# Reshaping a minibinder against DNA polymerase III subunit chi

How does a small helical protein fit a surface where nonpolar side chains, exposed backbone and charged groups lie side by side? Covering the first is generally favorable, but any polar group that loses its water needs a new partner. That is the problem posed by this site on DNA polymerase III subunit chi from Acidihalobacter.

Here is the target sequence: MNEATATRVDFYLLPTAEPLARLQFACKLADKALASGRRLHVLTGDRSECEMLGRLLWTYGDISFRPHAITDAGNTDYPITLGCTADSLTGGSALLNLAPDVPDHYALFDQIAEIVDENPDIKIRGREHYRLYRSYGCDLQHHALGQTS

And here is our starting minibinder, 94 residues long: MSSLPQKISKIVHKYANNSKLQTKELKKLVKKLANLSPEEFQQVIKGISFIVGAFADEIQDPKTSKERKKLLKDKAKQLQKLVKQYAKKQKELQ

Backbone model:
Amino acid sequence: MNEATATRVDFYLLPTAEPLARLQFACKLADKALASGRRLHVLTGDRSECEMLGRLLWTYGDISFRPHAITDAGNTDYPITLGCTADSLTGGSALLNLAPDVPDHYALFDQIAEIVDENPDIKIRGREHYRLYRSYGCDLQHHALGQTS
Amino acid sequence: MSSLPQKISKIVHKYANNSKLQTKELKKLVKKLANLSPEEFQQVIKGISFIVGAFADEIQDPKTSKERKKLLKDKAKQLQKLVKQYAKKQKELQ
């Protein structure tokens, strides 16, 4: 009998293809992590995306101050860390994966968040990630956000 | 406390990941779908569409066995049938 706890993976399905929607939603997930006292590492696809998210964490939404550090290793006192290098992941309670691939060390995290929107390339990657996490035996769930008029 | 769309998400994933074509998870879905608001129903069909899209991708993969392709096609058909049934019912309740 196996009682191993599987990594939980949550797919957030955004109803839009607008350019910053995924990064803006990442800020909302960071807010959730801050409110709950959990640490969150955000893995982005490249340095440009990482820097853009860093700027949004200062400026976007009702919470204008979100303590964070940009570090691929995640080795800081900050509750939110951002990086763009999958090889440096050291684990933690939560990962937000914005990168094009599922990191090899996904299982070091208790929870992974994936954000899929209406951009065709993002949808295709999201479905590929879903298949991969499913083949890994992860505990999968989705959250489809409401359609605006 | 889990919202009704979140409860449905868990059942759909359990159904999708099962190695057999099971009807008891479909019966649980029927019961919960009946209580959805129109907005919640739209969220549920978006989530089901995502999963059916993942089935379609796997069906097109040349490494996928003929038996697996048939199972996924049957699962997709059953999910789509439930969505159609409840879309019709939701329209009648308006």

The structures and binding effects we discuss may be plausible, but they are predictions, not measurements.

At the outset, the binder's helix 1 lies along target strand residues L140 to H143. From helix 3, binder F50 nestles among target F11, L13, V116, G126, R127 and Y130, while binder D57, E58 and D61 face target R127, R134 and R131. We compare each variant with the best design so far, the parent sequence.

## E58→D

We begin in helix 3 with E58→D, which is predicted to be advantageous. The glutamate rests against target R131 but forms its salt bridge with R134. Aspartate, a methylene shorter, pairs with both arginines, and binder D57 now leans on R131 too. The shorter acid seems to place its charge better, and we carry it forward.

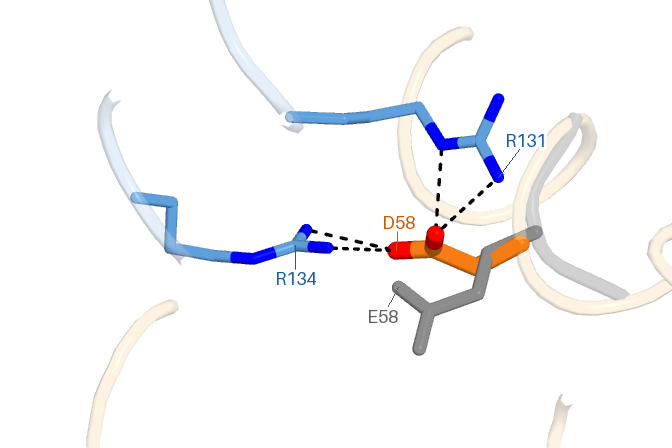
E58→D beside target R131 and R134, with the old side chain gray, the new one orange and target residues blue. The close-ups each come from a single predicted structure, whose polar contacts are dashed; the description keeps to bonds found in a majority of the models.

## K46→R/I51→V/D57→E

The helix 3 combination K46→R/I51→V/D57→E ranks lower. Binder R46 leaves target A144 for P15 and the L145 backbone, E57 adds a salt bridge to target R131, and position 51 stays marginal. Meanwhile, binder S9 loses a hydrogen bond to target H142, which may offset those gains. We keep the parent sequence.

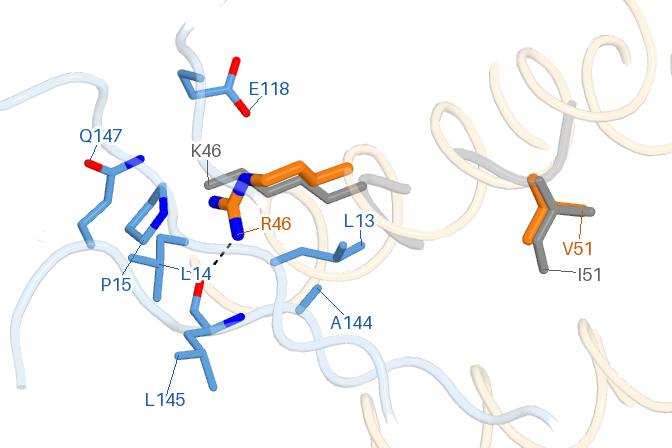
K46→R and I51→V, shown with target P15, A144 and L145.

## L21→K/K46→Q/D58→E

L21→K/K46→Q/D58→E is predicted to be strongly deleterious. Binder loop position 21 has no lasting contact either way, and Q46 finds the backbone of target L13. But E58 makes neither of the aspartate's salt bridges, and helix 1 loses contacts with target Q141, H142 and R134. Reversing the earlier replacement probably accounts for part of the drop.

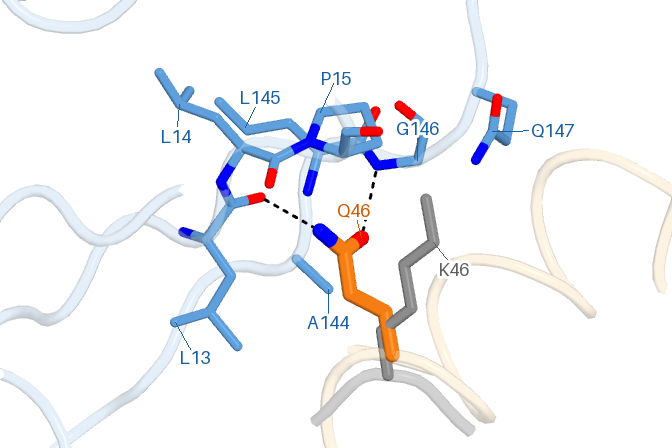
K46→Q near target L13 and A144.

## Q6→Y/I51→S/A54→Q

With Q6→Y/I51→S/A54→Q, the predicted effect is large and negative. No reliable pose emerges, so we can reason only from the parent sequence. There, binder Q6 and I51 graze the target, while the small A54 sits against target Y130. Glutamine may not fit that space, though any of these replacements could contribute.

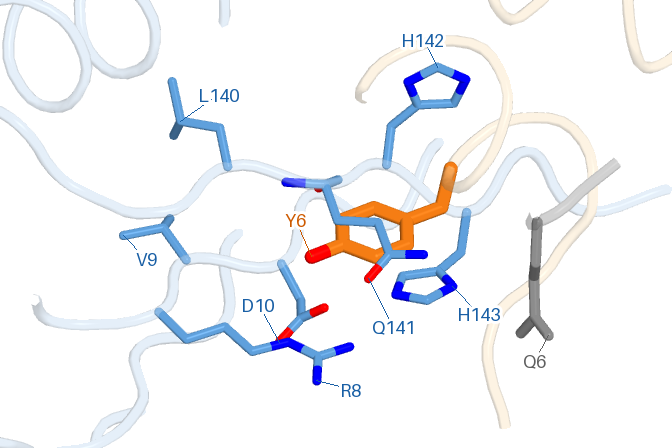
Q6→Y laid onto the parent sequence's pose, near target Q141 and H143.

## A16→E/Q43→R/I51→V

Next, A16→E/Q43→R/I51→V is inferior by the score. In helix 1, binder E16 gains a salt bridge to target R134. In helix 3, R43 touches target L145 as well as A144, and V51 stays peripheral. These contacts look reasonable and do not explain the decline.

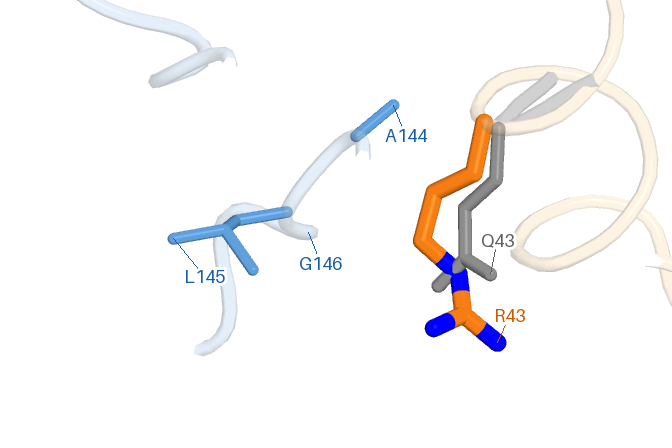
Q43→R beside target A144, L145 and G146.

## I51→Q/A54→Q/D61→A

I51→Q/A54→Q/D61→A ranks far lower, and its placement on the target is uncertain. It puts polar amides where nonpolar side chains face target Y130, and removes the loop acid that pairs with target R131. Seeing A54→Q again raises our suspicion of crowding without proving it.

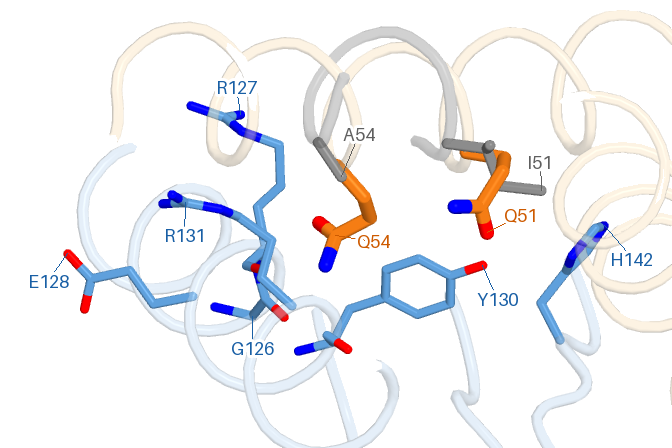
A54→Q and I51→Q overlaid on the parent sequence's pose, with target Y130, R131 and H142.

## H13→D/I45→K/I51→V

H13→D/I45→K/I51→V is predicted to be beneficial. In helix 1, binder D13 preserves the histidine's hydrogen bonds to target Y130 and H142, while its packing shifts from Y130 to H142. Nearby, binder V12 meets H142 and binder N17 bonds to Y130.

K45 has no lasting target contact and V51 only a glancing one, so the compact aspartate is the likeliest contributor, although it is not tested alone. All three replacements enter the parent sequence.

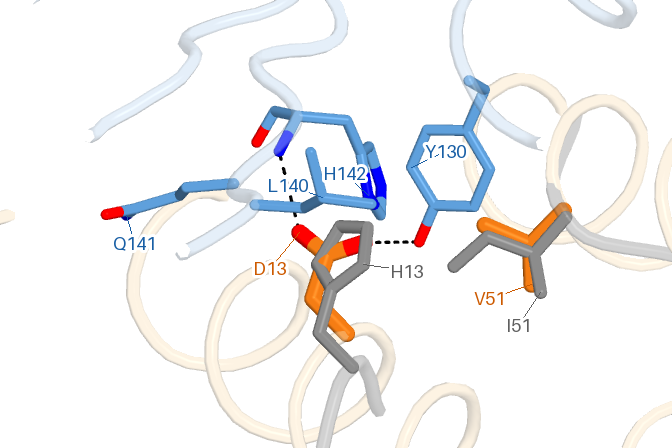
H13→D and I51→V with target Y130, L140, Q141 and H142.

## D13→E/N17→Q/D57→S

D13→E/N17→Q/D57→S is predicted to be very damaging. Binder E13 still bonds to target Y130 and H142, and even reaches R134. However, Q17 loses the asparagine's hydrogen bond to target Y130, and S57 gives up the salt bridge to target R127. Those losses may outweigh the added charge pair.

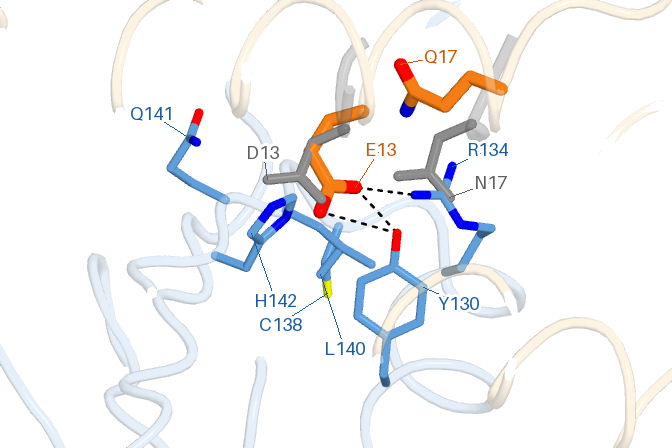
D13→E and N17→Q near target Y130, R134 and H142.

## S9→A/N17→G/G47→A

S9→A/N17→G/G47→A is far inferior by the score. Binder A9 and A47 both touch target H142, but the serine's hydrogen bond to that histidine is gone, as is the bond from binder N17 to target Y130. Glycine may also loosen helix 1. The extra nonpolar contact apparently cannot compensate.

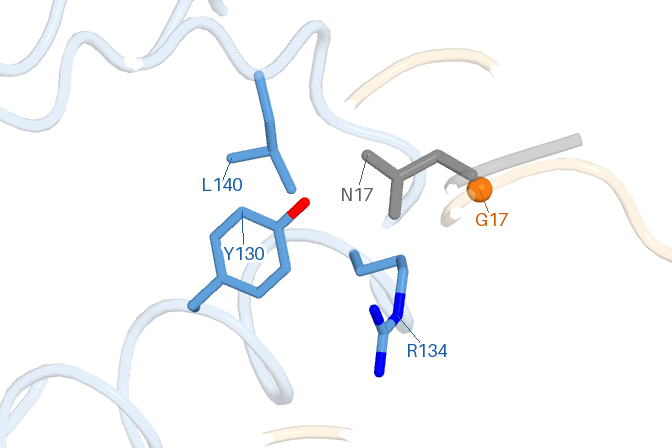
N17→G with target Y130, R134 and L140.

## Q6→E/K46→R/V51→I

For Q6→E/K46→R/V51→I, the predicted effect is positive. In helix 1, E6 turns a faint contact into a hydrogen bond with target H143. Binder R46 trades lysine's salt bridge with target E118 for backbone hydrogen bonds to target L13 and L145, a span that suits the broad guanidinium group. Binder I51 and A54 settle against target Y130, although binder D13 loses its bond there.

We adopt the whole set. Notice that R46 also appears in an earlier, lower-ranking variant, so its company seems to matter.

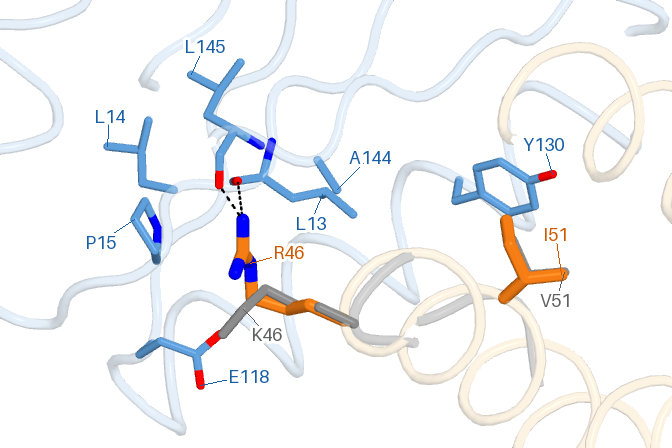
K46→R and V51→I with target L13, E118, Y130 and L145.

## N17→R

On its own, N17→R is predicted to be neutral. This helix 1 position exchanges a hydrogen bond with target Y130 for a salt bridge with target D139. One polar interaction plausibly pays for the other, and the parent sequence retains N17.

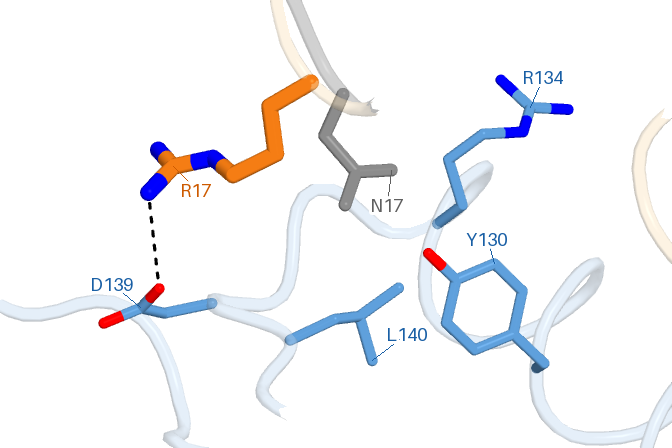
N17→R near target Y130 and D139.

## E6→N/A16→L/R68→I

E6→N/A16→L/R68→I ranks lower. None of the new side chains holds a steady contact with the target. Replacing R68 in helix 4 removes a positive charge near target R134, which sounds helpful. But binder position 6 releases target H143 and binder N17 loses its bond to target Y130, perhaps at greater cost.

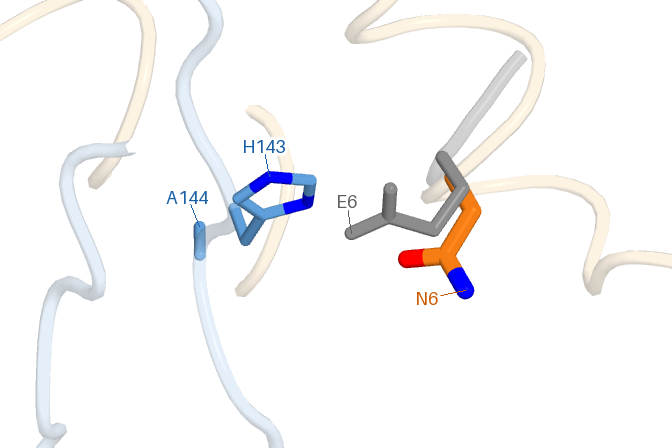
E6→N beside target H143 and A144.

## D58→V

The single replacement D58→V is predicted to be deleterious. Valine still touches target R131 but cannot pair with its charge, and binder D61 loses its own salt bridge to that arginine. We can infer that contact alone is not enough here, and that the carboxylate matters.

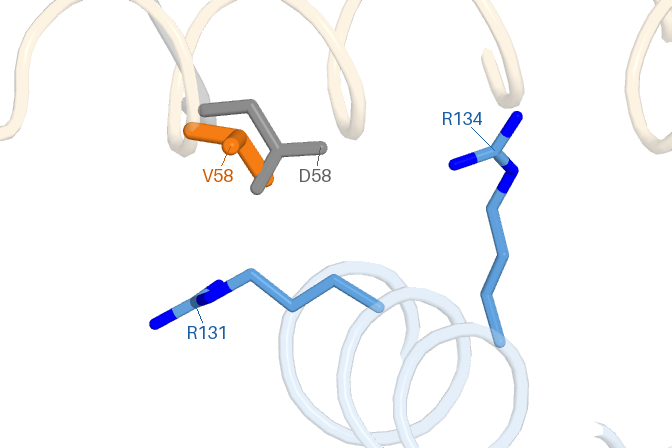
D58→V facing target R131 and R134.

## E6→M/D13→Y/D58→E

The predicted effect of E6→M/D13→Y/D58→E is strongly negative. Binder M6 loses the hydrogen bond to target H143, and the bulky Y13 moves from target H142 to L140. Binder S9 and V12 also lose interactions with H142, while E58 switches its salt bridge from target R131 to R134. A disturbed fit along the target strand is a plausible cause.

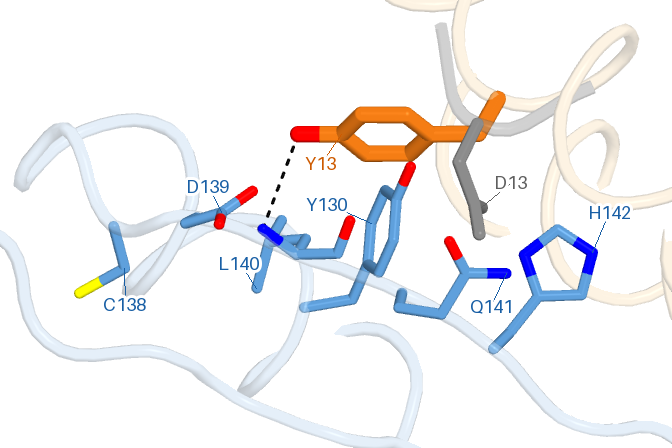
D13→Y with target L140, Q141 and H142.

## N17→D/A54→W/R68→Q

N17→D/A54→W/R68→Q is predicted to be severely damaging, and gives no dependable complex to inspect. In the parent sequence, binder N17 and A54 both contact target Y130. A tryptophan in place of alanine could crowd that ring, but we cannot separate this from the new charge at position 17 or the lost one at 68.

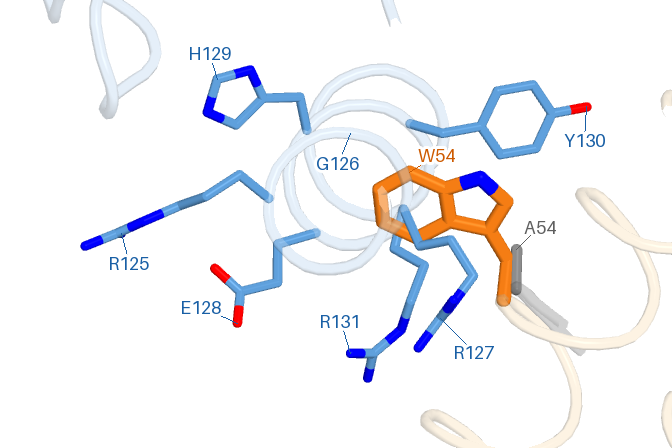
A54→W superimposed on the parent sequence's pose, with target R127, Y130 and R131.

## R46→S/F50→V/D58→E

R46→S/F50→V/D58→E ranks much lower, with no trustworthy binding geometry. Serine is probably too short for the arginine's bonds to the target backbone, and valine is unlikely to fill the phenyl ring's place among target F11, L13 and Y130. With the acid at binder position 58 lengthened too, no single replacement can take the blame.

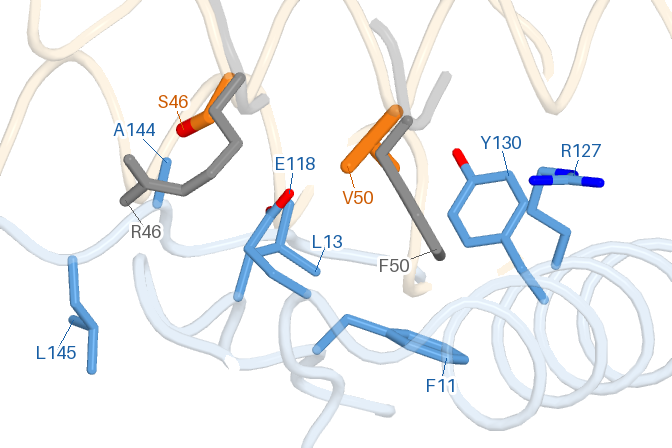
F50→V and R46→S placed on the parent sequence's pose, with target F11, L13, Y130 and L145.

## I51→R/D61→E/R68→M

By the score, I51→R/D61→E/R68→M is greatly inferior. Binder R51 touches and hydrogen-bonds to target Y130, E61 keeps the salt bridge with target R131, and M68 removes a like charge near target R134. The contacts offer no explanation. One guess is that arginine is costly to bury beside an already positive surface.

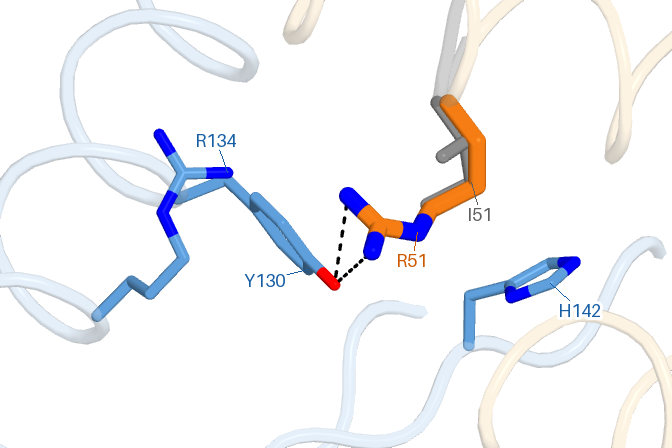
I51→R with target Y130, R134 and H142.

## Q43→E/R46→H/D58→E

Q43→E/R46→H/D58→E is predicted to be damaging. Binder E43 lacks glutamine's amide donor, and the bond to the backbone of target A144 disappears. H46 bonds to target E118 instead of the target backbone at L13 and L145, and E58 pairs with target R134 rather than R131. The lost backbone bonds may well contribute, and the parent sequence stands.

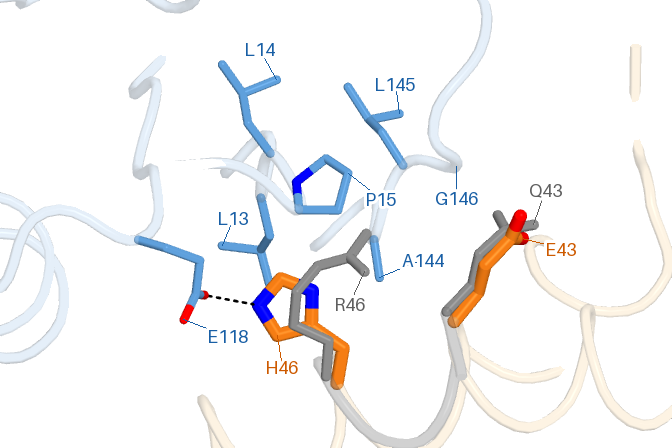
R46→H and Q43→E near target L13, E118, A144 and L145.

## What this target wants from a binder

The best design overall carries Q6→E/H13→D/I45→K/K46→R/E58→D, with position 51 back at isoleucine. It ranks far higher than the start, and its interface is predicted with confidence.

Here is its sequence: MSSLPEKISKIVDKYANNSKLQTKELKKLVKKLANLSPEEFQQVKRGISFIVGAFADDIQDPKTSKERKKLLKDKAKQLQKLVKQYAKKQKELQ

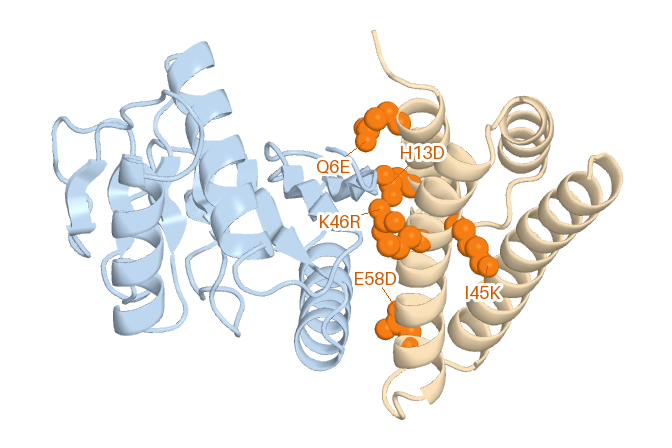
The final complex, with the target pale blue, the binder pale orange and side chains that differ from the start as orange spheres.

So what should we take away? At the center, the predictions favor a nonpolar patch on helix 3: an aromatic F50 among the target's hydrophobic side chains, with I51 and a small A54 against target Y130. Every variant with a larger residue at 54, or a polar one at 51, ranks far lower, though always alongside other replacements.

Along the target's strand and loops, they favor well-placed hydrogen bonds. Binder E6 meets target H143, the compact S9 and D13 meet target H142, and the long donors Q43 and R46 reach the target backbone. Binder N17 bonds to target Y130, with arginine a tolerated alternative.

Opposite target R127 and R131, they favor acids at binder positions 57, 58 and 61. Our cleanest evidence is at 58, where aspartate outranks both glutamate and valine in single replacements. Above all, the predictions argue against crowding the target's Y130, stripping those acids or giving up established hydrogen bonds, even when a new contact appears in return.